# Shaping a Minibinder for a Plant RING Domain

Our target is a RING-type domain-containing protein from rosids, and the sequence we have may be just one domain of it. The site we are looking at combines a partly hydrophobic loop with a nearby helix.

Here is the target: MDGPPGNDCCAICHGHFNIACQANCSHWFCGDCIMLVWHHGSVLQPCKCPLCRRQITLLVPGEASLRERNDPNVAEVLGKIERYNHLFGGNTSSLVQPDPHQKATAKTRTEL

And here is our starting design, a helical minibinder of 85 residues: QSIIDRFEKRLSKVLSKKQKKRLKRIIKLFRKQLKIIEKSKKGKDARRYEFLFEMFLEEIAKMINEEQEKKMIEIMESLLKIAAQ

Folding the sequences together gives this model.
Amino acid sequence: MDGPPGNDCCAICHGHFNIACQANCSHWFCGDCIMLVWHHGSVLQPCKCPLCRRQITLLVPGEASLRERNDPNVAEVLGKIERYNHLFGGNTSSLVQPDPHQKATAKTRTEL
Amino acid sequence: QSIIDRFEKRLSKVLSKKQKKRLKRIIKLFRKQLKIIEKSKKGKDARRYEFLFEMFLEEIAKMINEEQEKKMIEIMESLLKIAAQ
Repeated sequence: MDGPPGNDCCAICHGHFNIACQANCSHWFCGDCIMLVWHHGSVLQPCKCPLCRRQITLLVPGEASLRERNDPNVAEVLGKIERYNHLFGGNTSSLVQPDPHQKATAKTRTEL
Repeated sequence: QSIIDRFEKRLSKVLSKKQKKRLKRIIKLFRKQLKIIEKSKKGKDARRYEFLFEMFLEEIAKMINEEQEKKMIEIMESLLKIAAQ
């Protein structure tokens, strides 16, 4: 999925998706919105999806968000998402990823 | 005797009773996450420890005022300086 469904809004802010990202449960949120949800709870734990209550262990930015990474505001949000995934994304069995993405992740662990 | 135990002791001197209780819960969560990280692969996890430590301080900062936050930073810098020797 390249981005959120065209007729959807972010369930948190009820507006257009901004810096959209997809959780491991397949729901989409604005990056800012889901980071605020996480920060409002305990930042020492993964947050739960506001729609399905499943634990979020991976947030994948949409392609449009990645294209806009030169914008400092976008880069800041993407950096928070990257930190979140790095901290809580060690549970690989809960992730559905493309084969090339899984290969890259495994290769990175080996090189480090 | 750990650095976190010494940090809790010194910071508690400027915290309210309610804040002290919250600090104990924050430390429990922090140590729980440390155990989770240690069960995963170790050699590539230095950044995870750094991010977790940043989140530990941020969680505490959410419940304290500016004066207490300045004290927290002073305590942590002091303890880290001693540990680096």

Keep in mind that every structure and every change in binding here is computed, not measured.

At the start, the binder's second and third helices gather around S42, V43 and L44 in the target's loop. They also reach R83, H86, L87 and F88 on the target's helix. Each mutant makes its substitutions in the binder, always starting from the best design so far.

## Around the target's L44

We begin with F to Q at position 30 and F to G at position 56. Under these substitutions, predicted binding to the target is far worse. The two phenylalanines, on the binder's second and third helices, both rest against the target's L44, and without them the binder cannot be placed reliably. A polar glutamine and a bare glycine probably leave that leucine uncovered, and glycine may also weaken the helix. We keep the starting design.

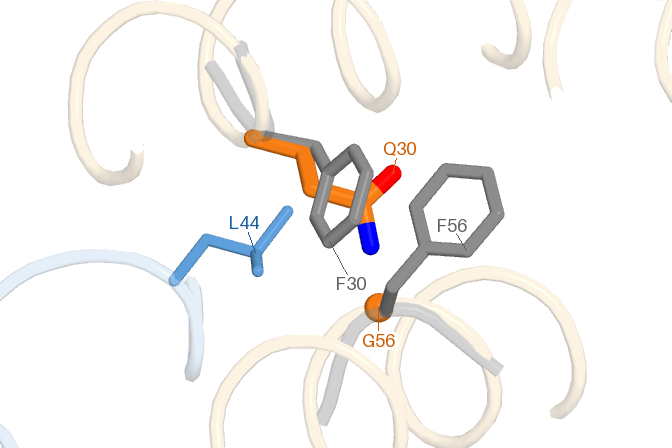
F to Q at position 30 and F to G at position 56 are laid onto the earlier pose beside the target's L44, with old side chains gray, new ones orange and target residues blue. These views use one predicted model apiece and draw its polar contacts as dashes; the text follows the consensus of the predictions, so the two can differ.

## The binder's connecting loop

Now take K to R at position 42 and K to Y at position 44. Put simply, the pair is predicted to make this binder stick to the target more tightly. Neither lysine, in the loop between the second and third helices, has a lasting contact with the target. The new arginine hydrogen bonds to the backbone of the target's H86 and G89 and lies against its G90 and V96, while the tyrosine grazes its A104 and T108.

Arginine's broad, donor-rich tip suits exposed backbone carbonyls. But the whole binder also shifts, so we cannot credit either substitution alone. Both are carried forward in the best design so far.

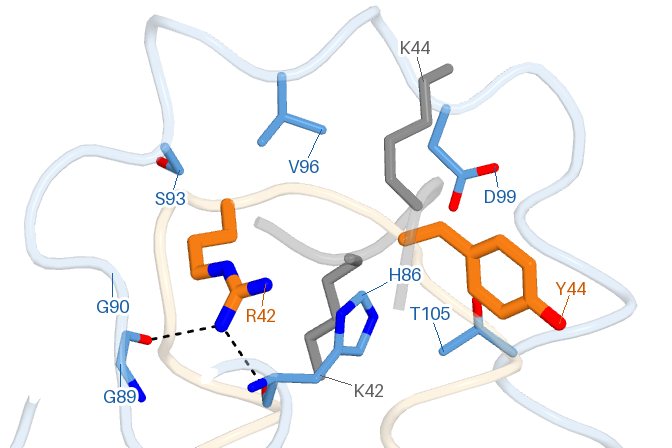
K to R at position 42 and K to Y at position 44 appear near the target's H86, G89, G90 and V96, with the old binder laid onto the new pose.

For R to Y at position 42 with F to L at position 53, computed binding is about steady. The tyrosine stays against the target's G90 but gives up the arginine's backbone hydrogen bonds, and position 53, on the third helix, has no regular target contact either way. Elsewhere, the binder's Y44 and Y49 gain the target's R109, and its A83 gains the target's E111. Those gains may offset the losses, which include contacts with the target's H86 and S42. We keep neither substitution.

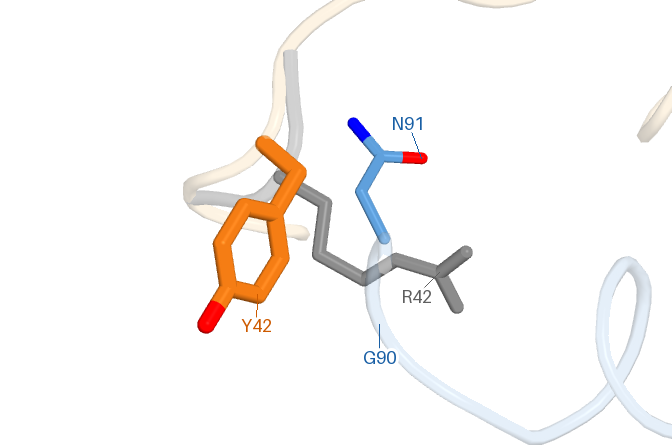
R to Y at position 42 is shown by the target's G90 and N91, with the old binder laid onto the new pose.

## The target's backbone and the rim of the site

Next come R to N at position 48 and E to Y at position 59, both on the third helix. Under this pair, modelled binding is far worse. The binder's R48 had hydrogen bonded to the backbone of the target's H86 and L87. Its E59 had lain along the target's loop, hydrogen bonding to S42 and the backbone of V43. No dependable arrangement emerges for the mutant. Asparagine may be too short for the first job, and tyrosine too bulky for the second.

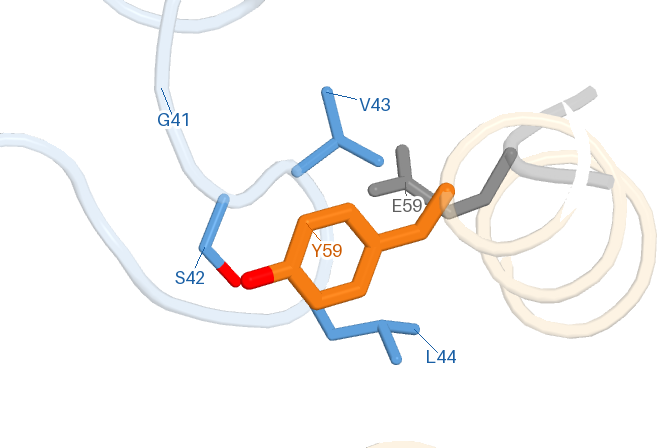
E to Y at position 59 is shown with the target's G41, S42, V43 and L44.

Consider Q to I at position 33 with Y to F at position 49. Together they are expected to make this binder stick much less tightly. Before the change, the binder's Q33, on the second helix, leans on the target's F88, and its Y49, on the third, just brushes the target's L112. Afterwards, the binder's placement is uncertain. Both substitutions remove polar groups, but those modest contacts do not explain so large a drop.

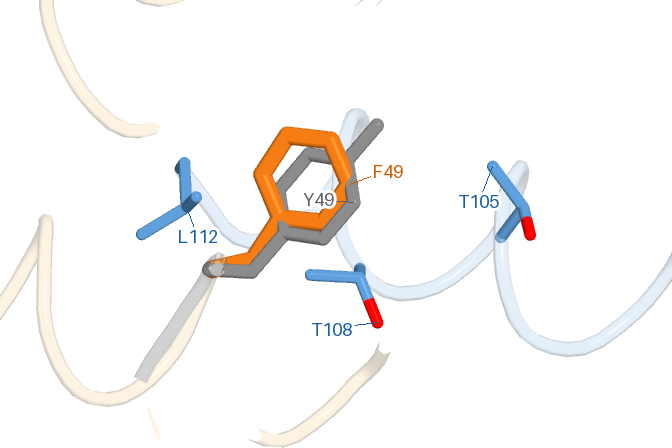
Y to F at position 49 is laid onto the earlier pose near the target's T105, T108 and L112.

For I to Y at position 3 with Y to T at position 49, predicted binding is lower. On the first helix, the new tyrosine keeps isoleucine's contact with the target's E111 and adds a hydrogen bond between their backbones. The threonine still skims the target's L112. The visible loss lies elsewhere, where the binder's D45 leaves the target's H86. So an added hydrogen bond does not guarantee a better design.

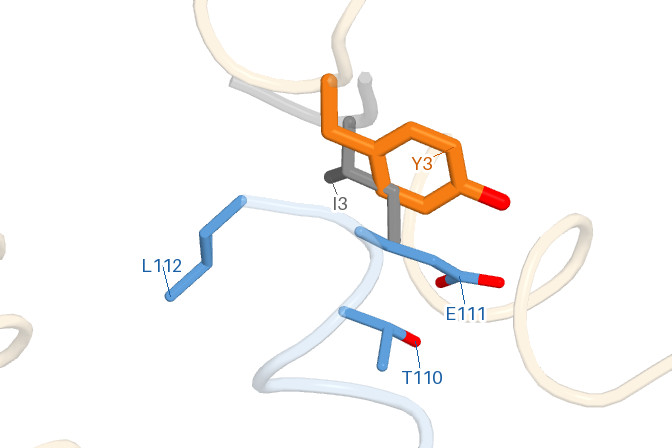
I to Y at position 3 is shown beside the target's T110, E111 and L112.

## Along the target's H86, L87 and F88

Under R to L at position 48 and M to W at position 55, computed binding is far worse. Leucine cannot supply arginine's side-chain hydrogen bonds to the backbone of the target's H86 and L87. Further along the third helix, methionine had fitted against the target's W38 and V43, where a large, rigid tryptophan may lack room. The mutant has no trustworthy pose, so that remains an inference.

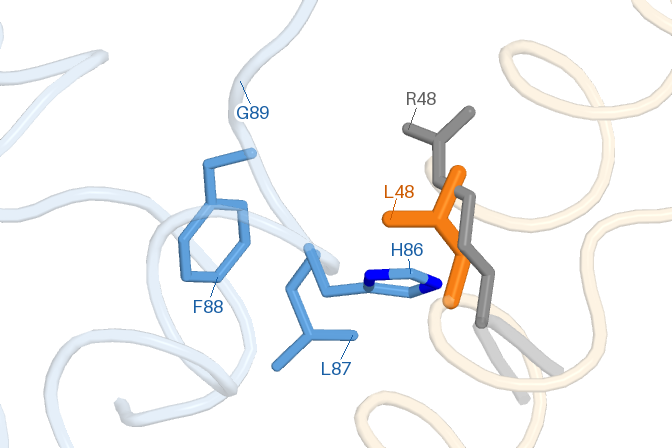
R to L at position 48 is laid onto the earlier pose by the target's H86, L87, F88 and G89.

Now we try F to Q at position 51 with F to L at position 53. In short, the binder is predicted to stick about as before. Phenylalanine 51 had covered the target's R83, H86 and L87. Glutamine stays against R83 and L87 there, and hydrogen bonds to the target's H86 and the backbone of its R83. Position 53 still makes no steady contact, while other binder residues pick up the target's G89, T105 and R109. Position 51 apparently tolerates a polar side chain, but the best design so far stays as it is.

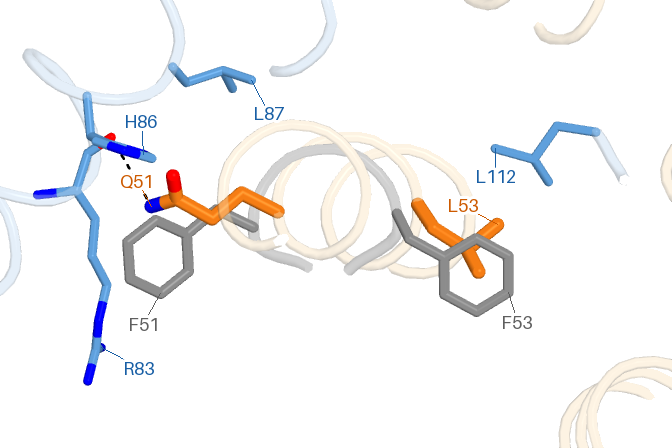
F to Q at position 51 and F to L at position 53 are shown with the target's R83, H86, L87 and L112.

For E to D at position 38 with R to L at position 48, modelled binding is lower. The shorter acid, on the second helix, loses a faint contact with the target's R109. Leucine sits against the target's H86 and L87 without arginine's hydrogen bonds, a plausible cost, and the binder's D45 and K62 lose packing too. The same leucine fared far worse alongside tryptophan 55, which suggests that the tryptophan brings trouble of its own.

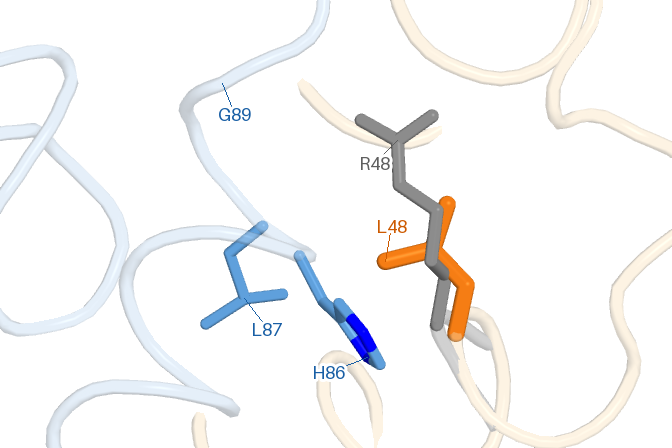
R to L at position 48 is shown with the target's H86, L87 and G89.

Under Q to L at position 33 and L to V at position 34, expected binding is far worse. Leucine 33 keeps the target's F88 and also reaches its L44, while position 34 has no stable contact before or after. However, the binder's F30 comes off the target's L44, and its D45 comes off the target's H86. Perhaps the new leucine displaces F30, or perhaps valine, a poorer helix former, unsettles the second helix.

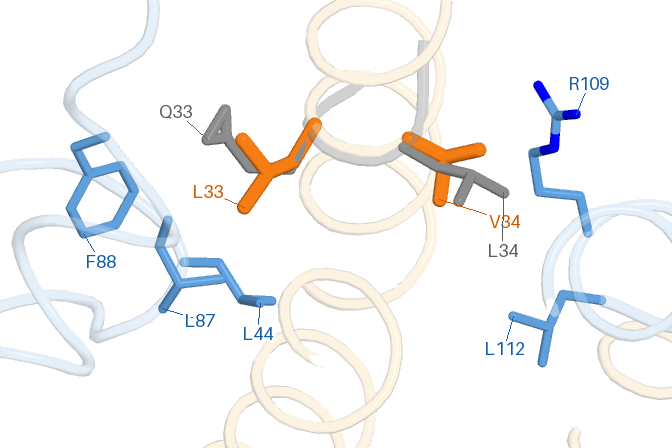
Q to L at position 33 and L to V at position 34 are shown with the target's L44, L87, F88, R109 and L112.

## From the target's H39 to its V43

Take Y to Q at position 49 with K to N at position 62. Put simply, these are predicted to make the binder stick less tightly. Glutamine finds the target's R109, but asparagine loses lysine's hold on the target, including hydrogen bonds to the backbone of H39 and G41. The binder's E58 also loses its hydrogen bond to the target's H39. Lysine's long reach probably matters at this end of the third helix.

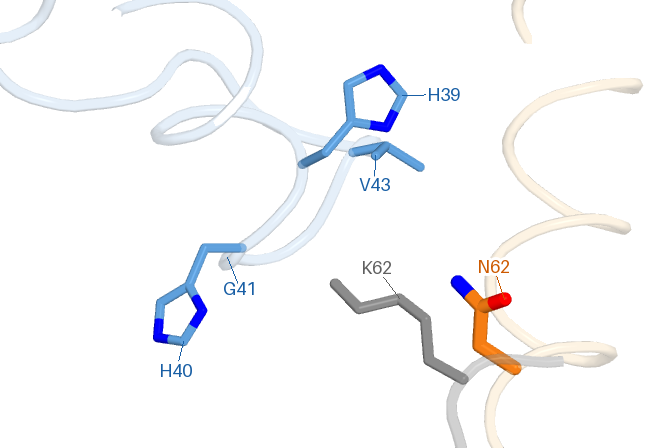
K to N at position 62 is shown near the target's H39, H40, G41 and V43.

For L to M at position 34 with E to L at position 59, computed binding is far lower. The binder's L34 had no regular partner on the target, whereas its E59 had hydrogen bonded to the target's S42 and V43. A leucine side chain cannot do that, and the mutant finds no convincing placement. Suspicion falls on position 59, though this pair does not isolate it.

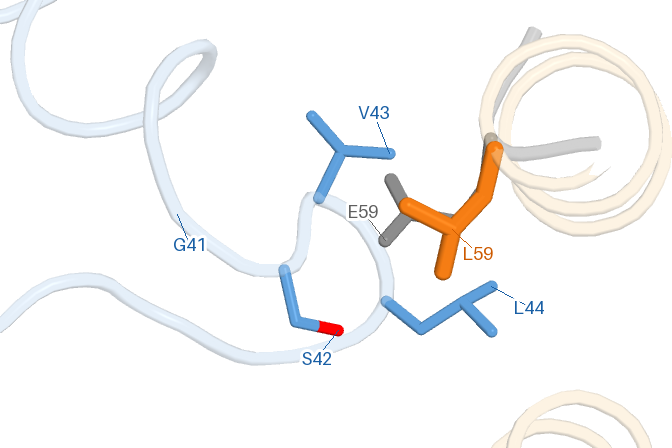
E to L at position 59 is shown with the target's G41, S42, V43 and L44.

Under F to L at position 51 and M to A at position 55, predicted binding is better. Leucine keeps the target's R83 and H86 but lets go of its L87, and alanine keeps the target's V43 but lets go of its W38. The binder's R42 and R48 shed some contacts too, so the contacts alone do not explain the gain. Smaller side chains may let the third helix settle more comfortably. Both substitutions join the best design so far.

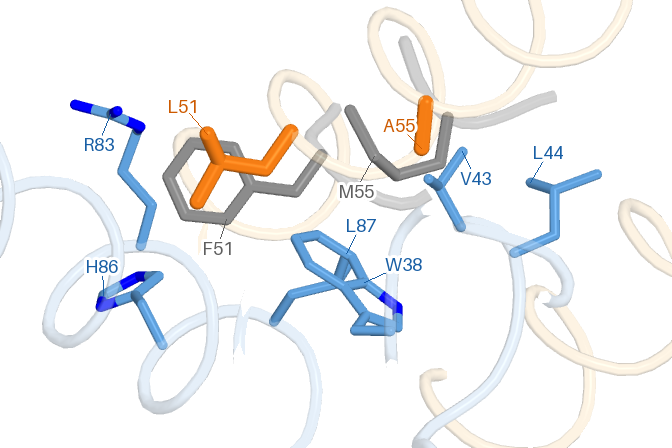
F to L at position 51 and M to A at position 55 are shown with the target's W38, V43, L44, R83, H86 and L87.

## The face of the binder's third helix

Now consider L to A at position 52 with E to R at position 59. This binder is expected to stick much less tightly. Its L52 had rested on the target's L87, and its E59 had followed the target's loop, hydrogen bonding to the backbone of V43. The mutant cannot be positioned with confidence. Alanine probably falls short of its partner, and arginine offers hydrogen bond donors where glutamate offered acceptors.

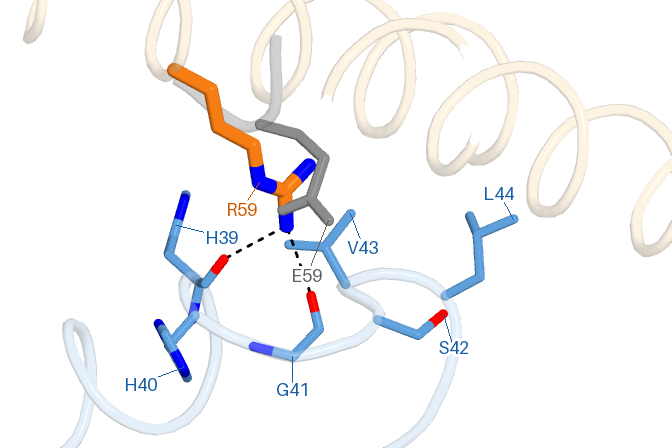
E to R at position 59 is shown along the target's H39 through L44.

For R to F at position 48 with L to V at position 51, modelled binding is far lower. Phenylalanine meets the target's H86, but arginine's hydrogen bond to the backbone of the target's L87 is gone. Valine touches the target's R83, H86 and L87, yet the binder shifts, its D45 leaving the target's H86 and its A55 leaving the target's V43. Hydrophobic contact here seems a poor replacement for a polar anchor.

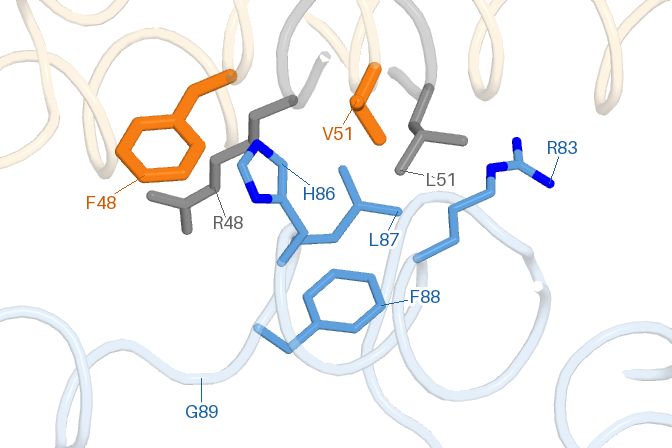
L to V at position 51 and R to F at position 48 are shown with the target's R83, H86, L87, F88 and G89.

Under L to F at position 34 and L to F at position 51, predicted binding is worse. The ring at 34 gains the target's R109, and the ring at 51 regains its L87. Meanwhile, the binder's Q33 moves its hydrogen bond from the backbone of the target's L44 to that of its L87, and the binder's D45 and R48 lose packing on the target's helix. The added bulk may disturb its neighbours, and we keep neither substitution.

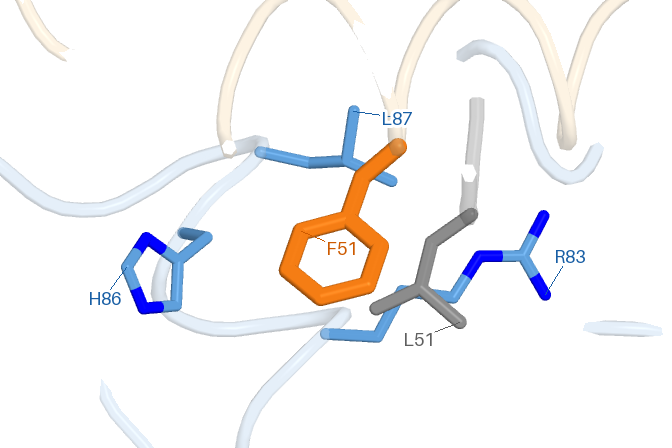
L to F at position 51 is shown with the target's R83, H86 and L87.

## The whole interface

The best design overall carries K to R at position 42, K to Y at position 44, F to L at position 51 and M to A at position 55. It is predicted to bind far better than the start, with a confidently modelled interface.

Here is its sequence: QSIIDRFEKRLSKVLSKKQKKRLKRIIKLFRKQLKIIEKSKRGYDARRYELLFEAFLEEIAKMINEEQEKKMIEIMESLLKIAAQ

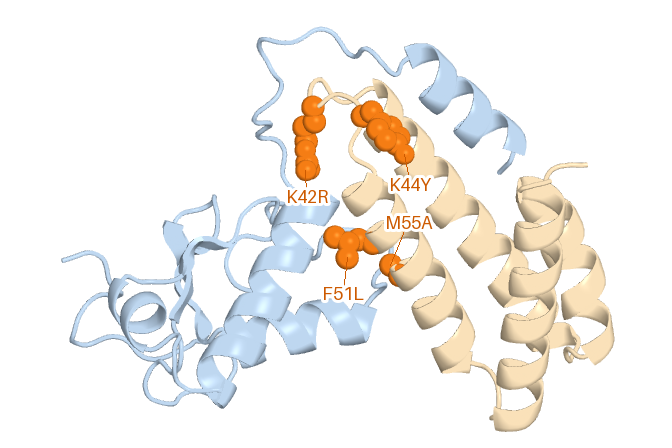
The whole final complex shows the target in pale blue and the binder in pale orange, with side chains that differ from the start as orange spheres.

So what does this target want? Our substitutions come in pairs, so the lesson for any single position is an inference. The predictions favor hydrophobic cover for the target's L44, from the binder's L29, F30 and F56, and for the target's L87, from the binder's L52. Around that, they favor polar binder side chains that reach the target's backbone: glutamine at 33, arginine at 48, glutamate at 59 and lysine at 62.

In the binder's loop, they favor arginine at 42 with tyrosine at 44, though 42 appears to accept tyrosine too. On the third helix, they favor the modest sizes of leucine at 51 with alanine at 55. And they steer us away from stripping the rings around the target's L44, crowding position 55, or trading those polar anchors for shorter, hydrophobic or oppositely charged side chains.